Engineer: The target is a lactate/malate family dehydrogenase from Nostoc, with this sequence: MMSKTSKVGIIGAGNVGANVANALVLLGRCVRVVLFDRTLSKAEGQVWDIEDSIPLLKEMEILPSNQYEDLADSDIIIVTVGVQPKQGQSRLDILNENAEIMCSTIKELDRVAPNSIIIIVSNPVDVLTRIA

The starting design, an 88-residue minibinder, is: ENDRFIIILLDDGTVYAILIDDNSIRVAELSARGTTQIVTFGNVRVTMETIRRDGVRYILVSIRRRSDDDDDDDEFTFELLFEVDDNQ

This is the structural model for those sequences.
Amino acid sequence: MMSKTSKVGIIGAGNVGANVANALVLLGRCVRVVLFDRTLSKAEGQVWDIEDSIPLLKEMEILPSNQYEDLADSDIIIVTVGVQPKQGQSRLDILNENAEIMCSTIKELDRVAPNSIIIIVSNPVDVLTRIA
Amino acid sequence: ENDRFIIILLDDGTVYAILIDDNSIRVAELSARGTTQIVTFGNVRVTMETIRRDGVRYILVSIRRRSDDDDDDDEFTFELLFEVDDNQ
């Protein structure tokens, strides 16, 4: 589906975040993707891997970042950090266990991207990579 | 407008759609164990569909935000496909 979506942010350059970024590139539906991680070299490594395939998607830009300000004006922000299921999981335990990280992240997103839709992903990393 | 839309995707296929505005929080729960489910909060529409292939369950989540001043075009649409763990 052709979309007018201009910018998608991804918080977390772990396996889940990288697979989301790769899926966005393969679908070709966004103009700009920012892959955010507190550790910039992690985001850079994932972006470099994805850029090997980018020449087929001429209208797409993907940028690594460790600055929340780079997420400004995102239409959608996908948060993958601090949300990992545990054995004996409950839906609320996932939120509770990572509440401090999630609250801090959302506070920053309210500051830099107040009009974005936030998607919080808690899927196990191994399961998500098979979908991509 | 200062509404905040949050969508939480859990590993058992449950999806929460949450709208936070000035003085209210509205929550809709969409279950992986059903037919296609749709929630609309203002100009945002969230659709959840459960897909099974070869004994594996996938959740397709579609998010559509419409422009209020131009119904000819969506402001954006976005789709995510996730495999869900059936085993607790």

Where does it sit?

Analyst: Its first strand pairs with the target's hydrophobic strand around Ile117 to Ile120, while its seventh covers target Ile76 and Ile78. Every structure and binding outcome here is a computed prediction rather than a measurement.

Engineer: With that design as the baseline, what comes of editing binder arginine 4 to glutamine, isoleucine 6 to arginine, aspartate 12 to histidine and threonine 14 to valine?

Analyst: Arg4 forms a salt bridge with target Asp110 and hydrogen-bonds to nearby target backbone, Ile6 rests against target Ile118 and Ile120, and the others lack steady contacts. The design is predicted to bind far worse, with no reliable placement. Losing a polar anchor and putting charge among isoleucines could both contribute.

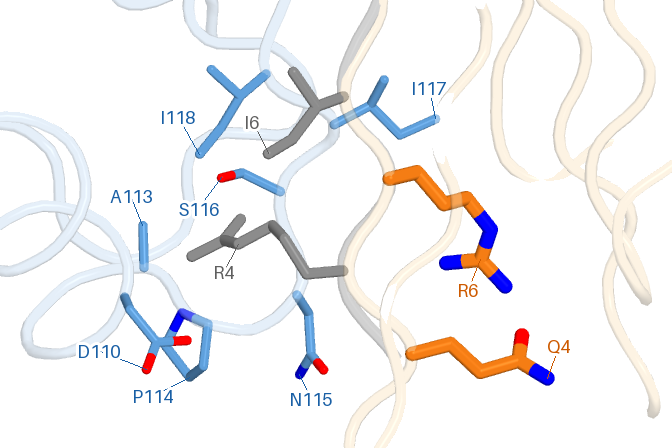
Arginine 4 to glutamine and isoleucine 6 to arginine near target Asp110 and Ile118, with old side chains gray, new ones orange and target residues blue. The close-ups each come from a single predicted structure, whose polar contacts are dashed; the discussion ignores those that don't recur across predictions.

Engineer: What about aspartate 11 to glutamate, leucine 80 to asparagine and phenylalanine 82 to tyrosine?

Analyst: Asp11 meets target Asn123, Leu80 covers target Ile119, and Phe82 grazes target Leu128. By the score, this is far inferior. The binder shifts, Tyr82 reaches target Val121, and the other new residues make only glancing contact. Polar asparagine probably suits the greasy surface poorly.

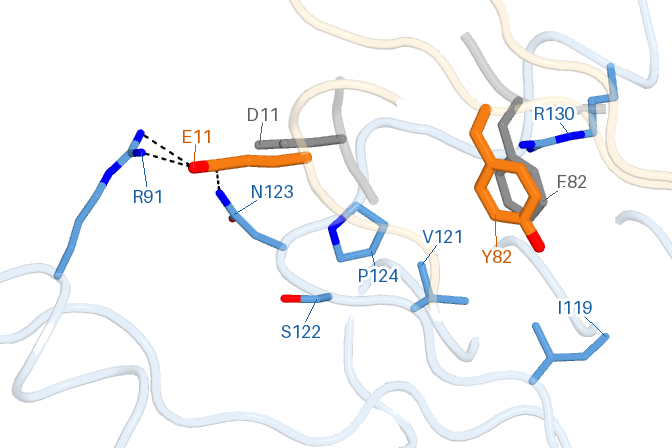
Aspartate 11 to glutamate and phenylalanine 82 to tyrosine, with target Val121 and Asn123.

Engineer: And leucine 9 to isoleucine, aspartate 11 to proline, isoleucine 20 to valine and glutamate 83 to glutamine?

Analyst: Leu9 touches target Ile119 and pairs with the backbone of Ile120 and Ser122. Of the others, only Asp11 has a steady contact. Predicted binding is about unchanged, so the baseline stays. Ile9 preserves the packing and pairing, which may explain the tolerance, and Pro11 meets target Ser122.

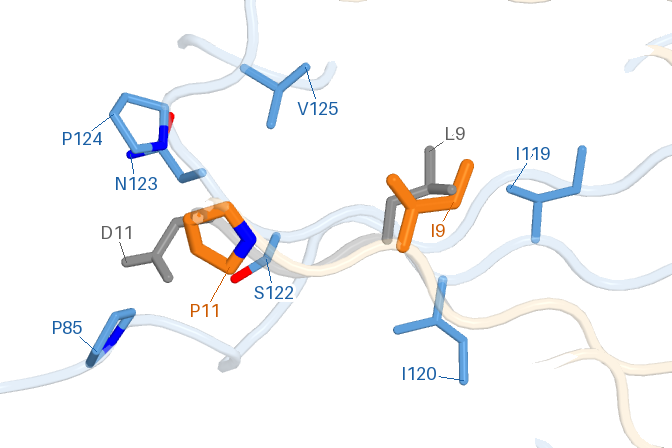
Leucine 9 to isoleucine and aspartate 11 to proline, beside target Ile119 and Ser122.

Engineer: How do arginine 4 to methionine, phenylalanine 5 to methionine and phenylalanine 78 to leucine fare?

Analyst: Beside Arg4's polar network, Phe5 covers target Ile117, while Phe78 spans target Leu24, Ile76, Ile78 and Ile119. The design is predicted to bind worse. In a shifted pose, Met5 keeps the old contacts, Met4 packs without hydrogen bonds, and Leu78 reaches only target Ile76 and Thr129. Lost bonds and reduced coverage are plausible causes.

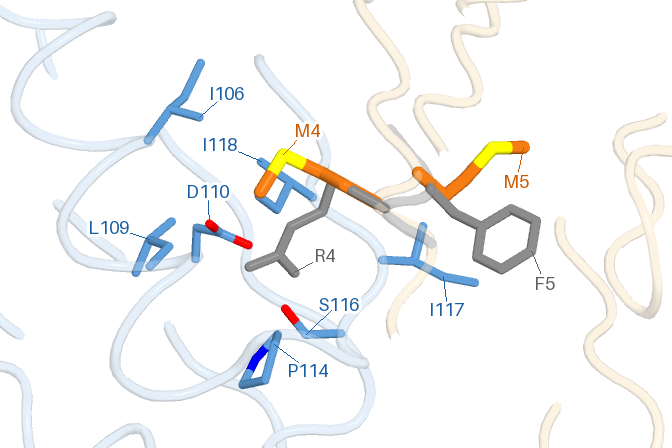
Arginine 4 to methionine and phenylalanine 5 to methionine, near target Asp110 and Ile117.

Engineer: Take aspartate 11 to glutamate, tyrosine 16 to phenylalanine, arginine 65 to lysine and phenylalanine 82 to tryptophan.

Analyst: Arg65 hydrogen-bonds to target Asn115's backbone and lies against Ile117. Asp11 meets target Asn123, Phe82 brushes target Leu128, and Tyr16 has no steady partner. This design is inferior by the score. Glu11 moves to target Pro124, Trp82 loses contact, and Lys65 merely skims target Asn115, suggesting lysine cannot match arginine's reach.

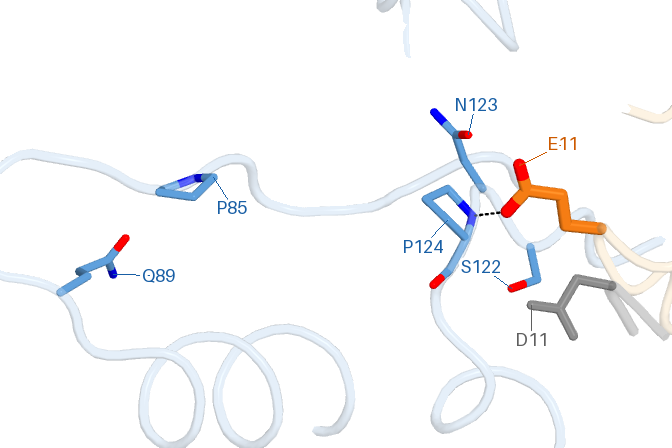
Aspartate 11 to glutamate, beside target Asn123 and Pro124.

Engineer: What of leucine 10 to tyrosine, aspartate 12 to glutamine and threonine 14 to glutamate?

Analyst: Only Leu10 touches the target, lightly, at Ser122. The design is predicted to bind far worse and has no dependable pose. The old contacts do not explain why.

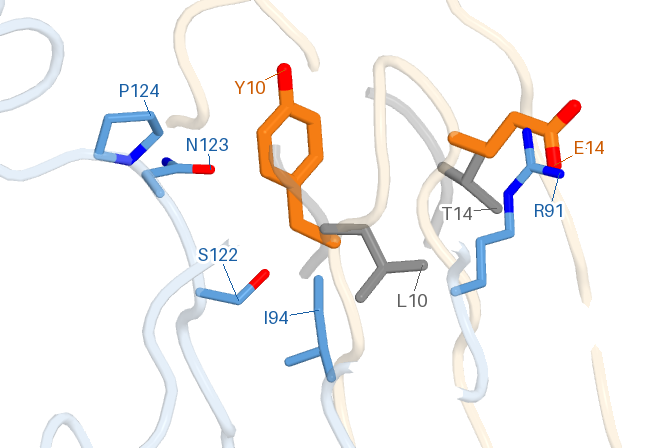
Leucine 10 to tyrosine and threonine 14 to glutamate, laid onto the baseline pose near target Arg91 and Ser122.

Engineer: Consider arginine 4 to isoleucine, tyrosine 58 to phenylalanine, arginine 65 to glutamate and aspartate 73 to glutamine.

Analyst: Both arginines donate hydrogen bonds to target backbone, while the other two lack stable contacts. The result is far inferior by the score, and its placement is uncertain. Neither isoleucine nor glutamate can supply those bonds, a likely cost.

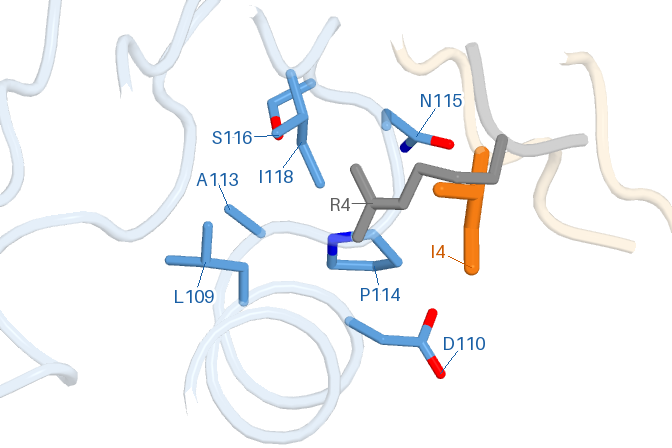
Arginine 4 to isoleucine, near target Asp110 and Ser116.

Engineer: What happens with leucine 10 to isoleucine, glutamate 75 to glutamine and phenylalanine 82 to leucine?

Analyst: Binder Glu75 sits near the like-charged target Asp75, and the others graze target Ser122 and Leu128. Predicted binding is worse. Gln75 meets target Met2, Ile10 keeps its light touch, and Leu82 loses contact. Removing repulsion should help, so the contacts offer no clear explanation.

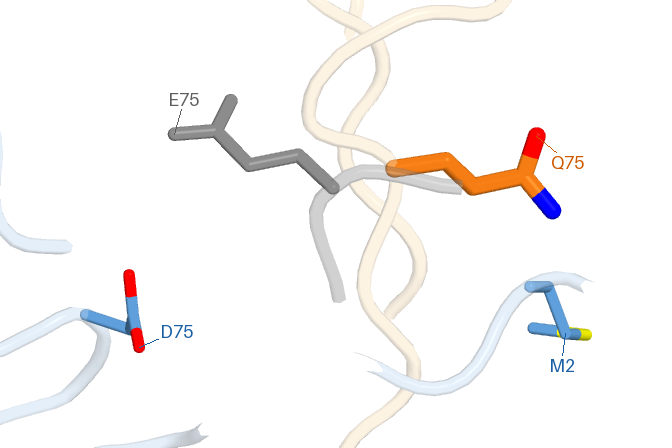
Glutamate 75 to glutamine, with target Met2 and Asp75.

Engineer: And isoleucine 6 to methionine, aspartate 73 to glutamate and leucine 80 to proline?

Analyst: Ile6 bridges target Ile118 and Ile120, Leu80 covers target Ile119, and Asp73 has no steady partner. The design comes out inferior by the score. Met6 retains only target Ile118, while Glu73 and Pro80 skim target Ser3 and Leu128, respectively. Thinner packing may matter, and proline, lacking a backbone NH, may disturb its strand.

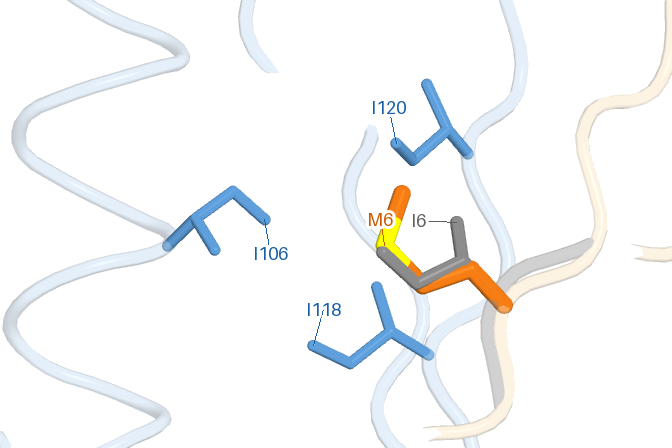
Isoleucine 6 to methionine, beside target Ile118 and Ile120.

Engineer: How about leucine 9 to phenylalanine, aspartate 11 to methionine, valine 44 to alanine and leucine 80 to lysine?

Analyst: Both leucines contact target Ile119, Asp11 meets target Asn123, and Val44 touches target Ile117. This is predicted to bind far worse, and no trustworthy pose emerges. Added bulk, a cavity and a charge could each upset the hydrophobic fit.

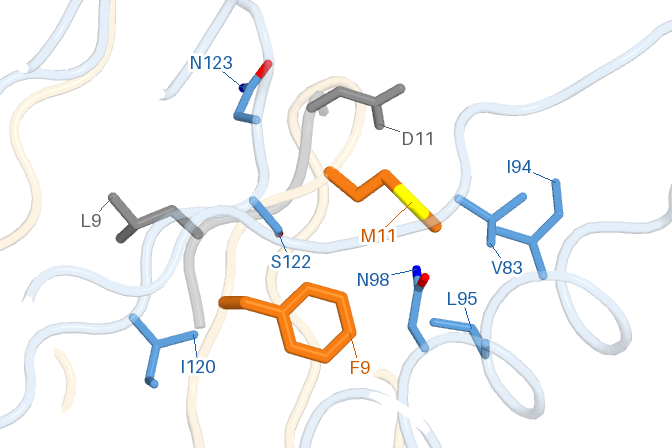
Leucine 9 to phenylalanine and aspartate 11 to methionine, near target Ile120 and Asn123.

Engineer: What about asparagine 2 to proline, leucine 10 to glutamate, threonine 36 to arginine and aspartate 74 to glutamate?

Analyst: Their only contact is Leu10 brushing target Ser122. The design is predicted to bind better, and all four edits enter the baseline. The binder shifts, with Pro2 against target Pro114 and Asn115 and Glu74 against target Lys4, though Phe76 leaves target Ile117. Glu10 and Arg36 have no steady partners. The new packing may help, but no edit is isolated.

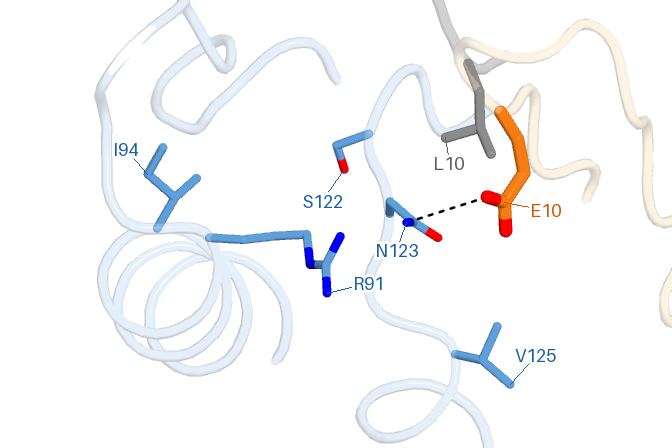
Leucine 10 to glutamate, near target Arg91 and Ser122.

Engineer: From there, what of proline 2 to phenylalanine, isoleucine 8 to phenylalanine and phenylalanine 76 to lysine?

Analyst: Pro2 has those loop contacts, Ile8 meets target Ile120, and Phe76 covers target Asp75 and Ile76. By the score, the design is far inferior. Phe2 loses the loop, Phe8 keeps its partner, and Lys76 gains a salt bridge to target Asp75 but leaves target Ile76. Lost packing may outweigh the charge pair.

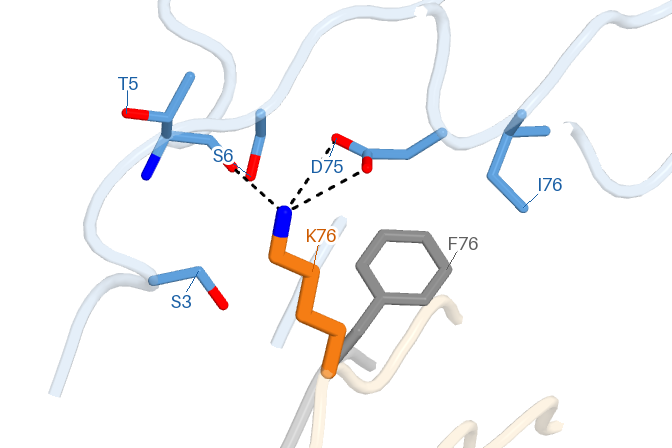
Phenylalanine 76 to lysine, with target Thr5, Asp75 and Ile76.

Engineer: Take arginine 4 to tryptophan, isoleucine 6 to tryptophan, glutamate 10 to serine and aspartate 72 to leucine.

Analyst: Arg4 holds target Asp110 and nearby backbone, Ile6 meets target Ile118 and Ile120, and the others lack steady contacts. Predicted binding is far worse, without a settled pose. The large rings probably crowd the strand while sacrificing arginine's bonds.

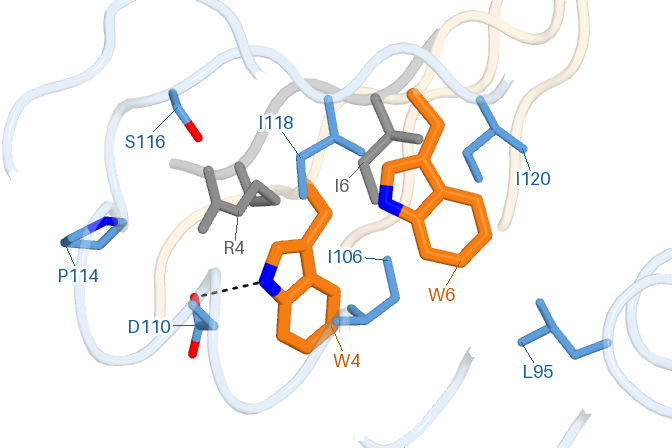
Arginine 4 to tryptophan and isoleucine 6 to tryptophan, near target Asp110, Ile118 and Ile120.

Engineer: And leucine 9 to isoleucine, aspartate 70 to glycine and glutamate 75 to leucine?

Analyst: In this baseline only Leu9 has steady contacts, at target Ile119 and Ile120. The design is superior by the score and becomes the baseline. As the pose shifts, Ile9 and Asp11 hydrogen-bond to target Ser122, Phe76 gains target Ile117 and Ile131, and Phe78 leaves target Leu24. Gly70 and Leu75 make no lasting contact. Isoleucine's preference for strands may help, but it also appears in the earlier neutral design, so reduced negative charge could matter too.

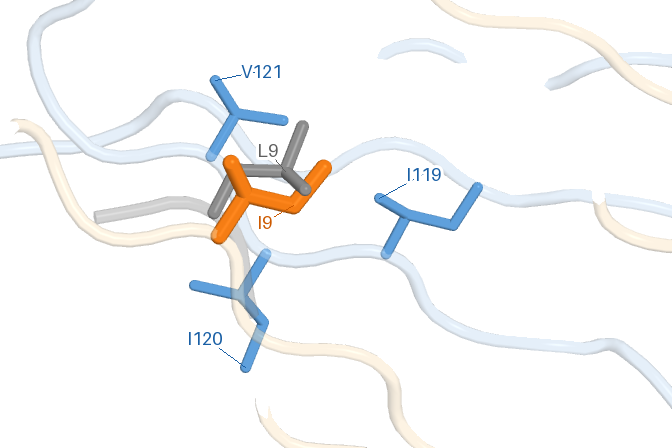
Leucine 9 to isoleucine, beside target Ile119, Ile120 and Val121.

Engineer: Consider arginine 4 to tyrosine, phenylalanine 5 to asparagine, aspartate 11 to alanine and phenylalanine 78 to tyrosine.

Analyst: In order, they engage target Asp110, Ile117, Ser122 and a patch including Ile76, Ile78, Ile119 and Ile131. The design is predicted to bind far worse and cannot be placed reliably. It likely suffers from both lost arginine bonds and polar groups facing hydrophobic surface.

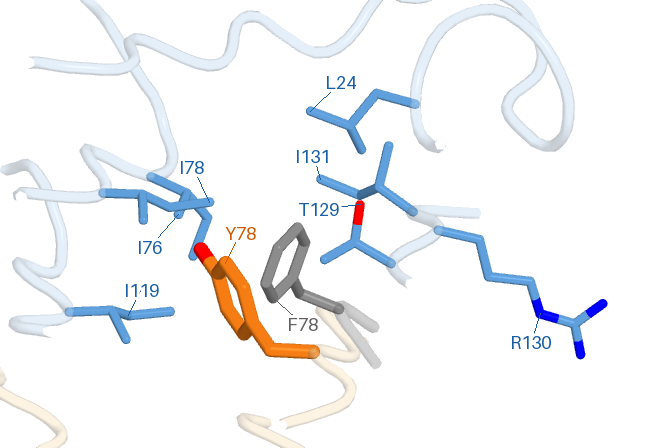
Phenylalanine 78 to tyrosine, laid onto the baseline pose near target Ile78, Ile119 and Ile131.

Engineer: What comes of isoleucine 6 to leucine, arginine 65 to asparagine and glutamate 83 to glutamine?

Analyst: Ile6 covers target Ile118 and Ile120, Arg65 bonds to target Asn115, and Glu83 pairs backbones with target Asp126 despite their like charges. This one is far inferior by the score. Leu6 and Gln83 only graze their partners, Asn65 keeps just target Ile117, and Ile9 loses target Ile119. Side-chain shape and reach seem to matter.

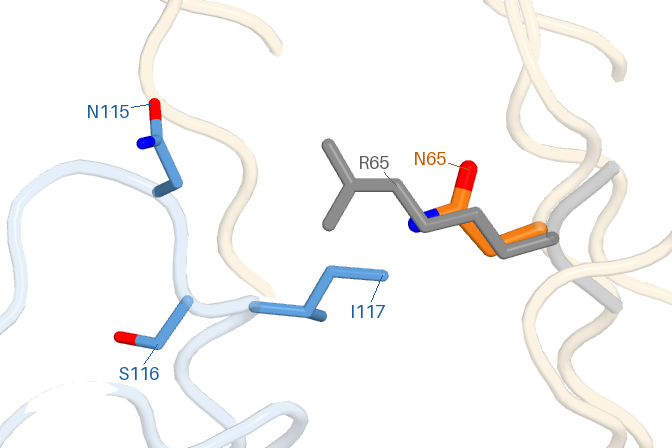
Arginine 65 to asparagine, beside target Asn115 and Ile117.

Engineer: How about phenylalanine 5 to tyrosine, arginine 26 to glutamine and aspartate 73 to glutamate?

Analyst: Only Phe5 has steady contacts, covering target Ile117 and pairing with Ile118. Predicted binding is far worse. Tyr5 hydrogen-bonds to target Asp110, Ile6 takes over pairing with target Ile118 and Ile120, and Arg4 loses bonds to target backbone. The hydroxyl may favor this slipped strand alignment.

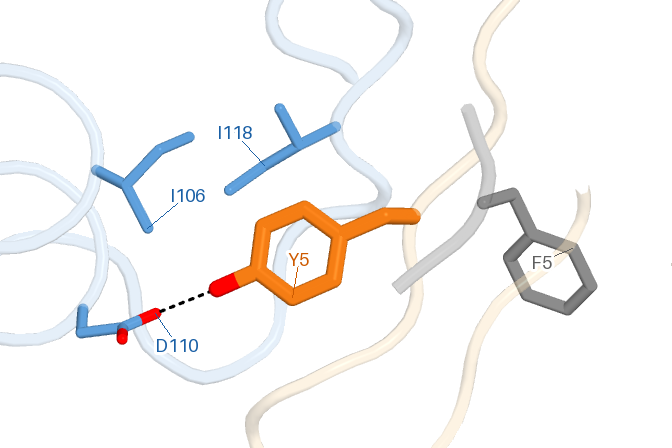
Phenylalanine 5 to tyrosine, with the old binder laid onto the new pose near target Ile106, Asp110 and Ile118.

Engineer: Which design is best overall?

Analyst: The one carrying Pro2, Ile9, Glu10, Arg36, Gly70, Glu74 and Leu75. It is predicted to bind better than the start, with a confidently modelled interface: EPDRFIIIIEDDGTVYAILIDDNSIRVAELSARGTRQIVTFGNVRVTMETIRRDGVRYILVSIRRRSDDGDDDELFTFELLFEVDDNQ

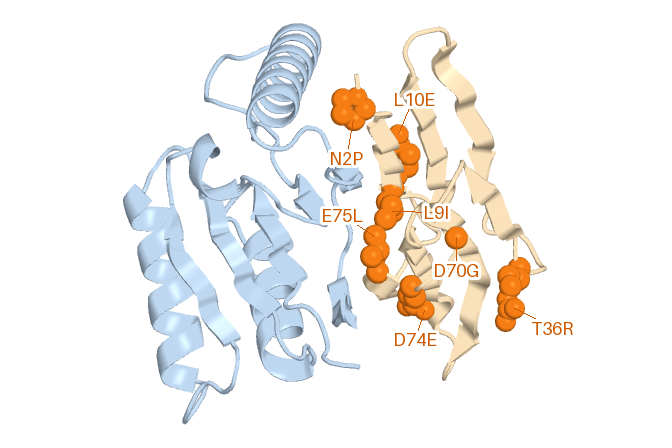
The final complex, with the target pale blue, the binder pale orange and side chains differing from the start as orange spheres.

Engineer: What does this target want from a binder?

Analyst: The predictions favor backbone pairing along two strands: binder residues 5, 7 and 9 with target Ile118 to Ser122, and 77, 79, 81 and 83 with target Ala132 back to Asp126. They favor hydrophobic cover for the target's isoleucines, from binder Phe5, isoleucines 6 to 9, Val44, Ile63, Phe76 and Phe78, with Leu80 and Phe82 against target Val127. At the edge, binder Arg4 and Arg65 supply long hydrogen-bond donors for target backbone, and Arg4 also pairs with target Asp110.

Since the edits come in groups, individual roles remain inferences. Still, the predictions argue against replacing either arginine, reshaping Ile6, crowding the first strand with new rings, or putting polar side chains or proline into the hydrophobic contacts.